Substitutions in an antibody Fv directed at an RrF2 family regulator

Target, an RrF2 family transcriptional regulator from Hyphomicrobiales: MIDLRYPTALQIVLSLAVARESGQRCTSGELAEGLGANPVLVRKLLVPLVQRGIVASSIGKNGGVWLARPADEVTLLEVYQASVDDRRLFTVRPNVPPRCVVSRNIDWFVDGLTREAEAQLASLLAGKTIAQALQEMRARDSS

Starting Fv: VH: QVQLQESGPGLVAPSQSLSITCTVSGFSLTSYMVNWVRQPPGKGLEWLGMILSDGSAHYNSALKSRLSISKDNSKSQVFLKMNSLHTDDTARYYCARSYNVFMGYWGQGTTLTVSS VL: DIVLTQSPASLSASVGETVTITCRASGNIDINVAWYQQKQGKSPQLLVYYADNLADGVPSRFSGSGSGTQYSLKINSLQPEDFGSYYCQHAYRFPSTFGGGTKLEIK

A model of the two together, with the target as the first chain:
């Protein structure tokens, strides 16, 4: 089962970073259409993105969806954390009977592995901003 | 319901350090940002800084060399630390939860007096 | 840093009048502005965010407007409970700053 939450959230934020450069705003529907994404998924992802101060959303004559902070102040980690909410990178299988050395210790081992993997992922993603990611994409595109 | 409450030492001598705790309830520190704001007696509001949901912090430019903002998500606490206090740091100190990128929910504030 | 200049610094008006408070930014803040009300001895309260959105529970006699570097808070039909201090704040980029405030007094 492929999880598209982070790729979709990242594309939302990158697209809004481009729109911010020209002062443009979009509706959530226009955003979903431009990404070719499920509009329900887009609206779902916008909630934590707004709560975390990455994206702005409002009704009214200045309404729509836009990037809440400059792209050089938003990290890939912030976008990732908004997209996963409170979910862990790995989870343990539920209801494993404690019958052997493996089944008695697997939860401890997976938890330790998950913490380490999450720490390394966070270090990787915290090192890059949306502005830097966009710059890399533009450099590749103009080669 | 969203609540924030500041607690601090009340009175501190000059050159010492300040530590104020903001205890929050009704929301998760992993989902929202928290701001710190102070107000000297009879004066306006001064933004001190904020901590983002990911734990990174940003500070008032004039104060950043003396400020540190951190949090403990499991205890629902945000901490403001300020070194090398001056009498000019006498103020009411507030914490506030984000509403979008602004401050929608405020604590009652706690008064700090810096005096010998 | 972006500096917010609020005017007037103080204002006296009668109940029923309409007042306008202005906030000028030293650089473009692109509607990333909020207005707060602070009554004597109380914590500030959010009135307006993103220039023209009323916060929940704020009476419709309050309105915000503006773009670029120029923003305003308007209070129609001033009520006795509206006196106090008003502050603008930008959150366009770090660091955030407040305006110097406007004290609204009832004549």
């Amino acid at each position: 089962m492929i999880d598209l939450r982070y790729p979709t959230a990242l594309q939302i934020v990158l697209s809004l970073a481009v729109a911010r450069e020209s002062g443009q705003r979009c509706t959530s529907g226009e955003l979903a259409e431009g990404l070719g994404a499920n509009p329900v998924l887009v609206r779902k992802l916008l909630v934590p993105l707004v709560q975390r101060g990455i994206v702005a959303s409002s009704i009214g004559k200045n309404g729509g969806v836009w990037l809440a902070r400059p792209a050089d102040e938003v990290t890939l980690l912030e976008v990732y954390q908004a997209s996963v909410d409170d979910r862990r990178l790995f989870t343990v299988r539920p209801n494993v009977p404690p019958r052997c050395v493996v089944s008695r210790n697997i939860d401890w081992f997976v938890d330790g592995l998950t913490r380490e993997a999450e720490a390394q992922l966070a270090s990787l993603l915290a090192g890059k901003t949306i502005a830097q990611a966009l710059q890399e994409m533009r450099a590749r595109d103009s080669s | 319901q969203v609540q924030l409450q500041e607690s601090g030492p009340g009175l501190v001598a000059p050159s010492q350090s300040l530590s104020i705790t903001c205890t929050v309830s009704g929301f998760s520190l992993t989902s929202y940002m928290v701001n710190w704001v102070r107000q000297p007696p009879g004066k306006g509001l001064e933004w001190l800084g904020m901590i983002l949901s990911d734990g990174s912090a940003h500070y008032n430019s004039a104060l950043k060399s003396r400020l540190s903002i951190s949090k403990d998500n499991s205890k629902s606490q945000v901490f403001l630390k300020m070194n090398s206090l001056h009498t000019d740091d006498t103020a009411r100190y507030y914490c506030a939860r984000s509403y979008n990128v602004f401050m929608g929910y405020w604590g009652q504030g706690t008064t700090l007096t810096v005096s010998s | 840093d972006i500096v917010l200049t609020q005017s007037p610094a103080s204002l006296s008006a009668s109940v029923g009048e309409t007042v306008t408070i202005t906030c000028r930014a030293s650089g473009n803040i692109d509607i990333n502005v909020a207005w707060y009300q602070q009554k004597q001895g109380k914590s500030p309260q959010l009135l307006v965010y993103y220039a023209d959105n009323l916060a929940d529970g704020v009476p419709s006699r309050f309105s915000g407007s503006g773009s670029g570097t120029q923003y305003s808070l308007k209070i129609n039909s001033l009520q006795p409970e509206d006196f106090g201090s008003y502050y603008c704040q930008h959150a366009y980029r770090f660091p955030s700053t407040f305006g110097g405030g406007t004290k609204l007094e009832i004549k």

HC and LC mark the binder's heavy and light chains, and numbering runs sequentially along each chain rather than by an antibody scheme. All structures and outcomes here are computed, and none of these binders has been made or assayed.

At the start, the HC loops meet target Gln51, Arg52 and Gly53, with HC Asp54 close to the like charge of target Glu78. LC Ile31 and Tyr50 lie against target Trp66, while LC Arg93 and Phe94 cover the target loop from Arg69 to Glu73. Salt bridges join LC Asp30 to target Arg25, and LC Arg93 to target Asp72 and Glu73.

1. With leucine in place of HC Met33, in CDR-H1, the mutant outperforms the starting design in silico and becomes the current lead. Methionine rests against target Arg52 and Gly53, whereas leucine keeps only Arg52. No new contact at this position accounts for the gain, though a less flexible hydrophobic side chain may be easier to hold against the arginine.

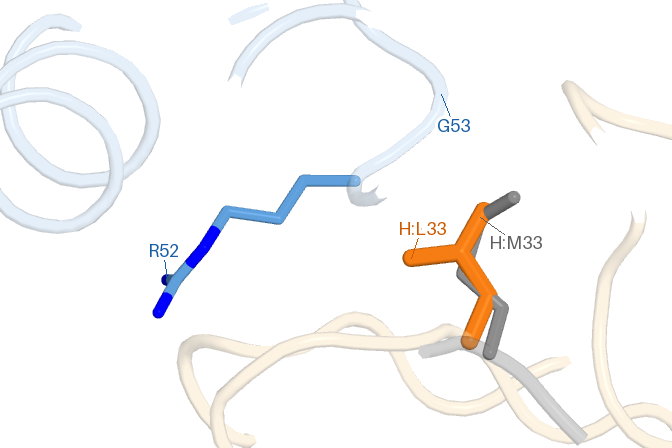
Leucine in place of HC Met33 beside target Arg52 and Gly53, with the old side chain gray, the new one orange and the target's residues blue. Throughout, dashed lines are the polar contacts of just the one model drawn; the text goes by what most predictions agree on, which may be fewer bonds.

2. Threonine in place of HC Leu33 is predicted to bind far worse than the current lead. Leucine lies along target Arg52, but with threonine the Fv has no reliable placement. A short, polar, β-branched side chain probably cannot supply the nonpolar reach that leucine and methionine share.

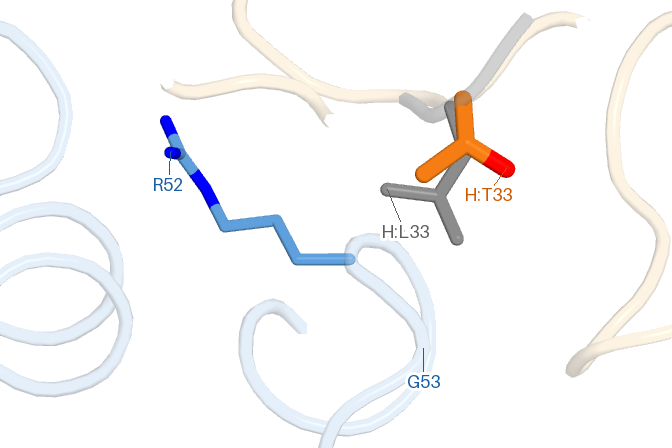
Threonine in place of HC Leu33, with target Arg52 and Gly53.

3. Aspartate in place of LC Asn32, in CDR-L1, underperforms in silico by a wide margin. The asparagine only grazes target Trp66 and Ala68, yet the mutant's binding geometry becomes uncertain. Since the two side chains are similar in shape, the likely problem is a negative charge beside a largely nonpolar patch.

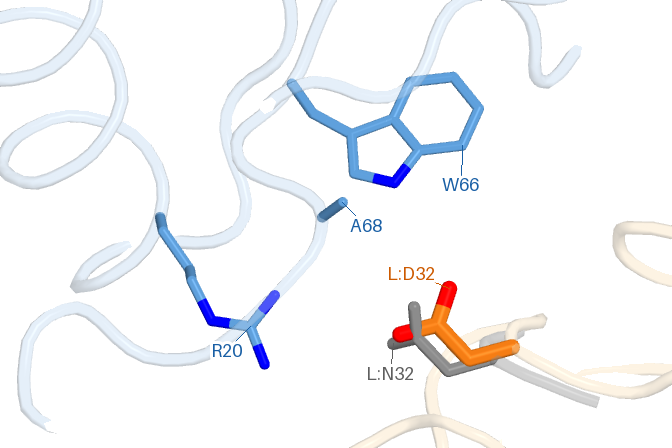
Aspartate in place of LC Asn32, near target Arg20, Trp66 and Ala68.

4. The mutant with tryptophan in place of HC Ser31, in CDR-H1, is predicted to bind worse. Serine lightly touches target Gln51, Arg52, Asp85 and Asp86, and tryptophan gains a hydrogen bond to Asp85. Fitting a bulky ring among these polar groups may cost more than the bond returns.

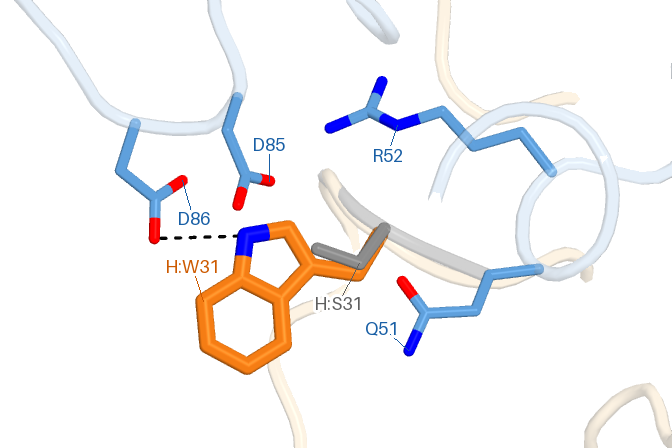
Tryptophan in place of HC Ser31, among target Gln51, Arg52, Asp85 and Asp86.

5. Arginine in place of LC Asp30, together with valine in place of LC Asn32, greatly underperforms in silico. In the current lead, LC Asp30 no longer holds its starting salt bridge or any lasting target contact, and LC Asn32 skims target Trp66 and Ala68. The mutant yields no dependable complex, so the charge reversal and the loss of the amide cannot be judged separately.

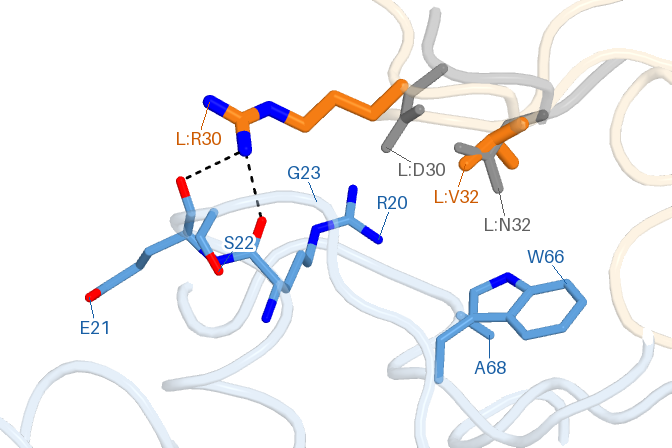
Arginine in place of LC Asp30 and valine in place of LC Asn32, with target Arg20 to Gly23, Trp66 and Ala68.

6. Pairing aspartate in place of LC Asn32 with tryptophan in place of LC Tyr50 gives a mutant predicted to bind far worse. The tyrosine, in CDR-L2, sits against target Ala56 and Trp66; where the larger ring would settle is unresolved. The aspartate alone does similar damage in mutant 3, so this says little about tryptophan.

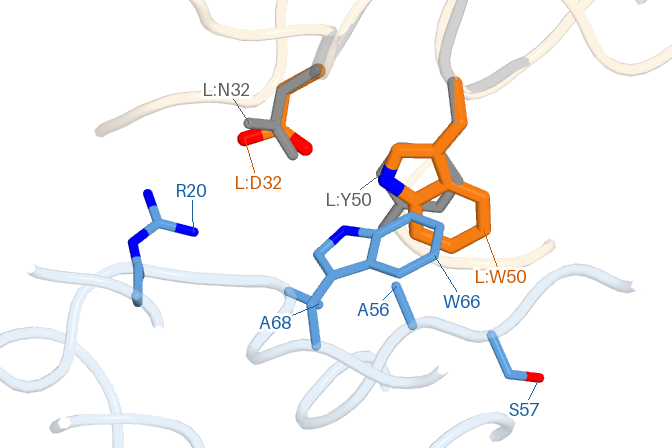
Tryptophan in place of LC Tyr50 and aspartate in place of LC Asn32, laid onto the earlier design's pose beside target Arg20, Ala56, Ser57, Trp66 and Ala68.

7. Glycine in place of HC Asp54, in CDR-H2, roughly matches the current lead in silico and is not kept. Aspartate presses against target Leu77 and Glu78 despite sharing the glutamate's charge, while glycine merely brushes target Gln81. Relief from repulsion plausibly offsets the lost packing.

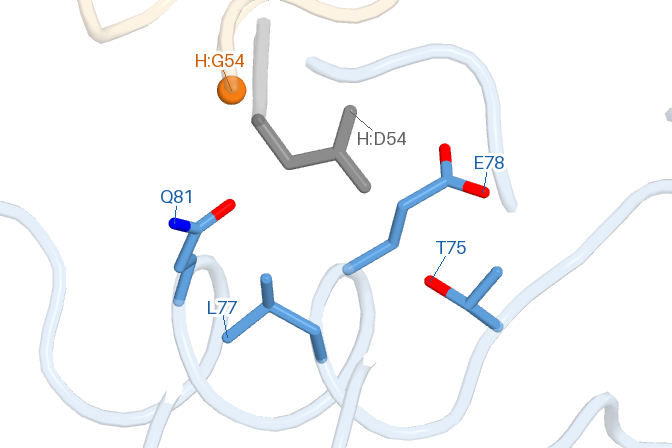
Glycine in place of HC Asp54, near target Thr75, Leu77, Glu78 and Gln81.

8. With leucine in place of HC Ser31 and isoleucine in place of LC Asn53, predicted binding is far worse. Both original residues make glancing contacts, the serine around target Gln51 and Asp85, and the CDR-L2 asparagine at target Ser58. The mutant cannot be placed with any certainty. Hydrophobic groups may suit these polar margins poorly, as mutant 4 suggests for HC position 31, but either substitution could be responsible.

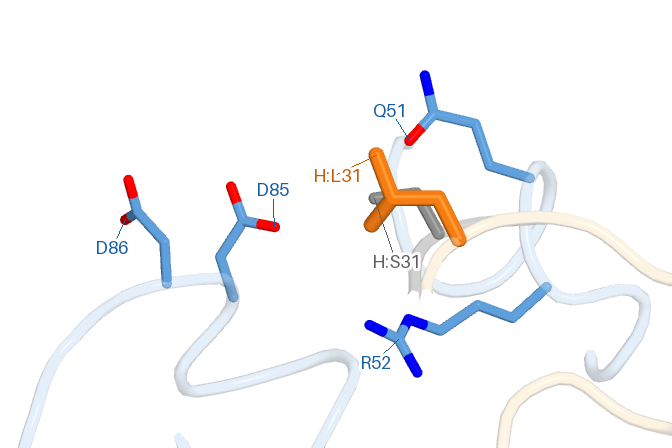
Leucine in place of HC Ser31, with target Gln51, Arg52, Asp85 and Asp86.

9. Tyrosine in place of HC Val101, in CDR-H3, leaves predicted binding about the same, and valine stays. Both residues rest on target Gly53, and tyrosine also reaches target Arg69, packing against it and forming a hydrogen bond. The contacts do not explain why these additions bring no gain.

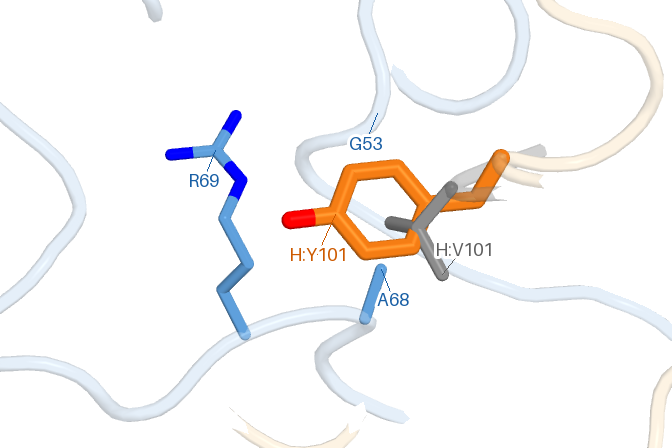
Tyrosine in place of HC Val101, beside target Gly53, Ala68 and Arg69.

10. Histidine in place of LC Arg93, in CDR-L3, underperforms the current lead in silico. Each side chain leans on target Pro70, and the arginine's starting salt bridges are already absent in the current lead, so direct contacts leave the loss unexplained. A positive charge may still help at a distance, near target Asp72 and Glu73, where histidine would be mostly neutral.

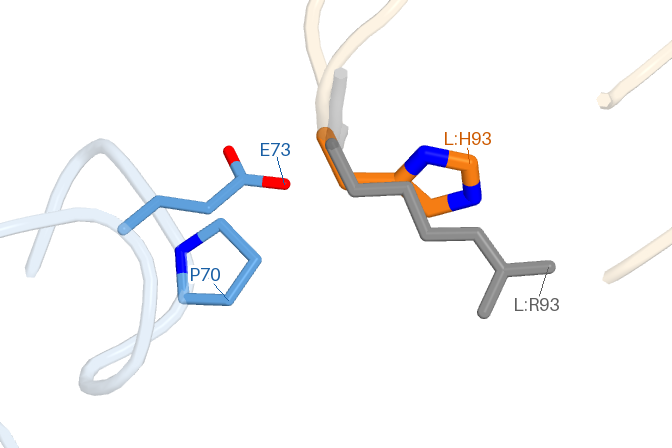
Histidine in place of LC Arg93, with target Pro70 and Glu73.

11. A mutant carrying alanine in place of HC Ser28 and leucine in place of HC Asn100 is predicted to bind far worse. The CDR-H1 serine has no persistent target contact, while the CDR-H3 asparagine just reaches target Val50, Gly53 and Ser57. No trustworthy arrangement emerges for the mutant. Its location makes leucine the likelier cause, though neither substitution is tried alone.

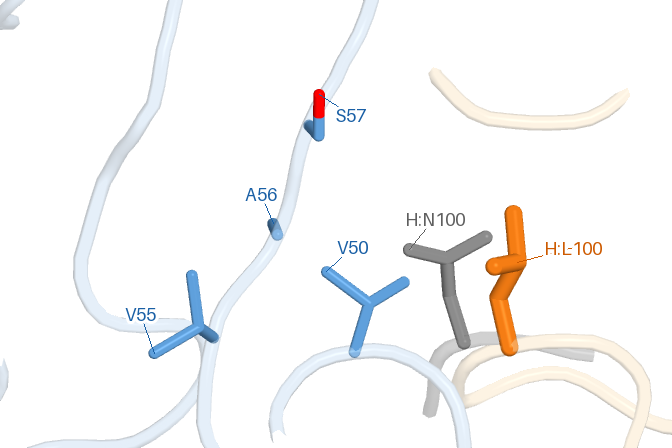
Leucine in place of HC Asn100, near target Val50, Val55, Ala56 and Ser57.

12. Methionine in place of HC Leu33, combined with glycine in place of HC Ser98, underperforms heavily in silico. In the current lead, the leucine lies against target Arg52 and the serine hardly meets target Gln51; the mutant's contacts are indeterminate. Restoring methionine undoes the gain of mutant 1, but the starting design forms an interface with it, so glycine may add harm by loosening the base of CDR-H3.

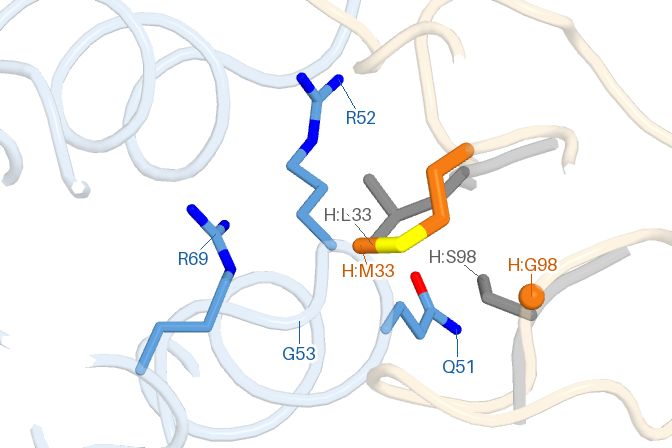
Methionine in place of HC Leu33 and glycine in place of HC Ser98, with target Gln51, Arg52, Gly53 and Arg69.

13. For tyrosine in place of HC Asn100, the prediction is far worse binding. The asparagine's light contacts with target Val50, Gly53 and Ser57 give way to an ill-defined complex. A rigid aromatic ring may be too large for the space beside the target strand from Val55 to Ser57.

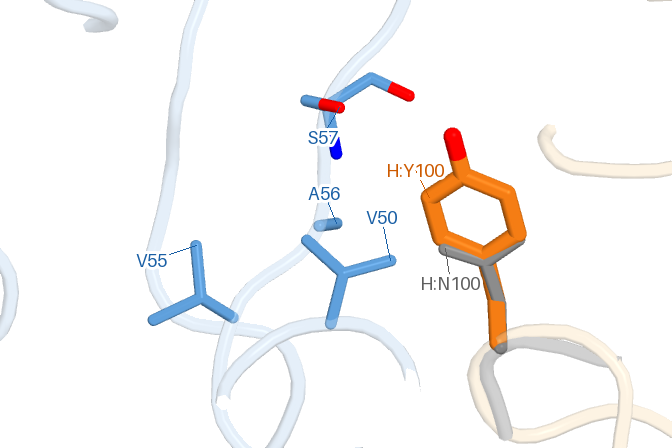
Tyrosine in place of HC Asn100, laid onto the earlier design's pose beside target Val50, Val55, Ala56 and Ser57.

14. With glutamine in place of HC Asn100 and alanine in place of HC Met103, the mutant outperforms the current lead in silico, and both substitutions are kept. Where asparagine only grazes the surface, glutamine packs against target Val50 and hydrogen-bonds to the backbone of target Ser57. Its extra methylene seems to bring the amide within reach without the bulk of a ring. Elsewhere, HC Ser53 loses its hydrogen bond and packing with target Arg52. Neither residue at HC position 103 steadily touches the target, but alanine could influence the shape of CDR-H3, so the credit belongs to the pair.

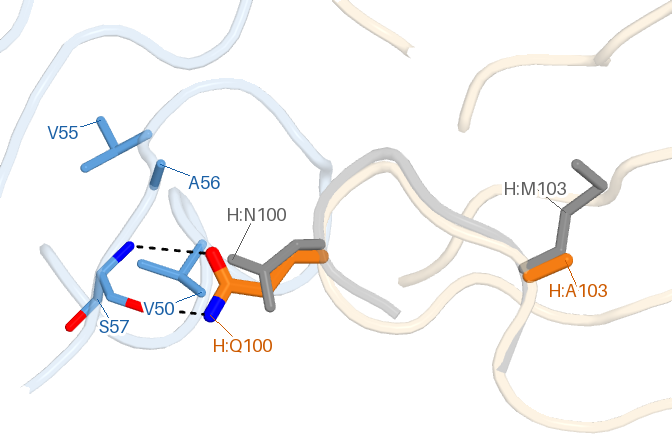
Glutamine in place of HC Asn100 and alanine in place of HC Met103, with target Val50, Val55, Ala56 and Ser57.

Mutant 14 is the best design overall, carrying HC Leu33, Gln100 and Ala103 with an unchanged LC. It is predicted to bind far better than the starting Fv, and its modelled interface is well defined.

Final Fv: VH: QVQLQESGPGLVAPSQSLSITCTVSGFSLTSYLVNWVRQPPGKGLEWLGMILSDGSAHYNSALKSRLSISKDNSKSQVFLKMNSLHTDDTARYYCARSYQVFAGYWGQGTTLTVSS VL: DIVLTQSPASLSASVGETVTITCRASGNIDINVAWYQQKQGKSPQLLVYYADNLADGVPSRFSGSGSGTQYSLKINSLQPEDFGSYYCQHAYRFPSTFGGGTKLEIK

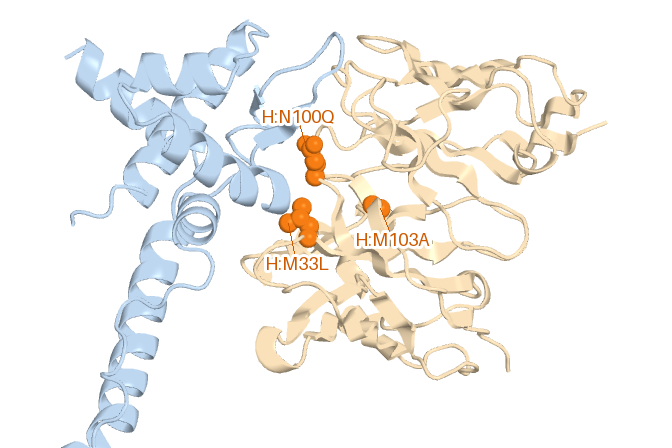
The whole final complex, with the target pale blue, the binder pale orange and the side chains that differ from the start as orange spheres.

On the HC side, the predictions favor leucine at position 33 against target Arg52, alongside HC Thr30 and Tyr32 hydrogen-bonding to target Arg52 and Gln51, respectively. They favor a long, flexible amide at HC position 100, reaching target Val50 and the Ser57 backbone, in combination with HC Ala103. HC position 54 accepts aspartate or glycine, and HC position 101 accepts valine or tyrosine over target Gly53.

On the LC side, the favored design keeps the hydrophobic LC Ile31 and aromatic LC Tyr50 on target Trp66, LC Phe94 against target Arg69 and Glu73, and arginine rather than histidine at LC position 93. The predictions argue against threonine at HC position 33, large rings at HC positions 31 and 100, and a negative charge at LC position 32. Even lightly touching positions can be sensitive on this target, and an added hydrogen bond does not by itself improve predicted binding.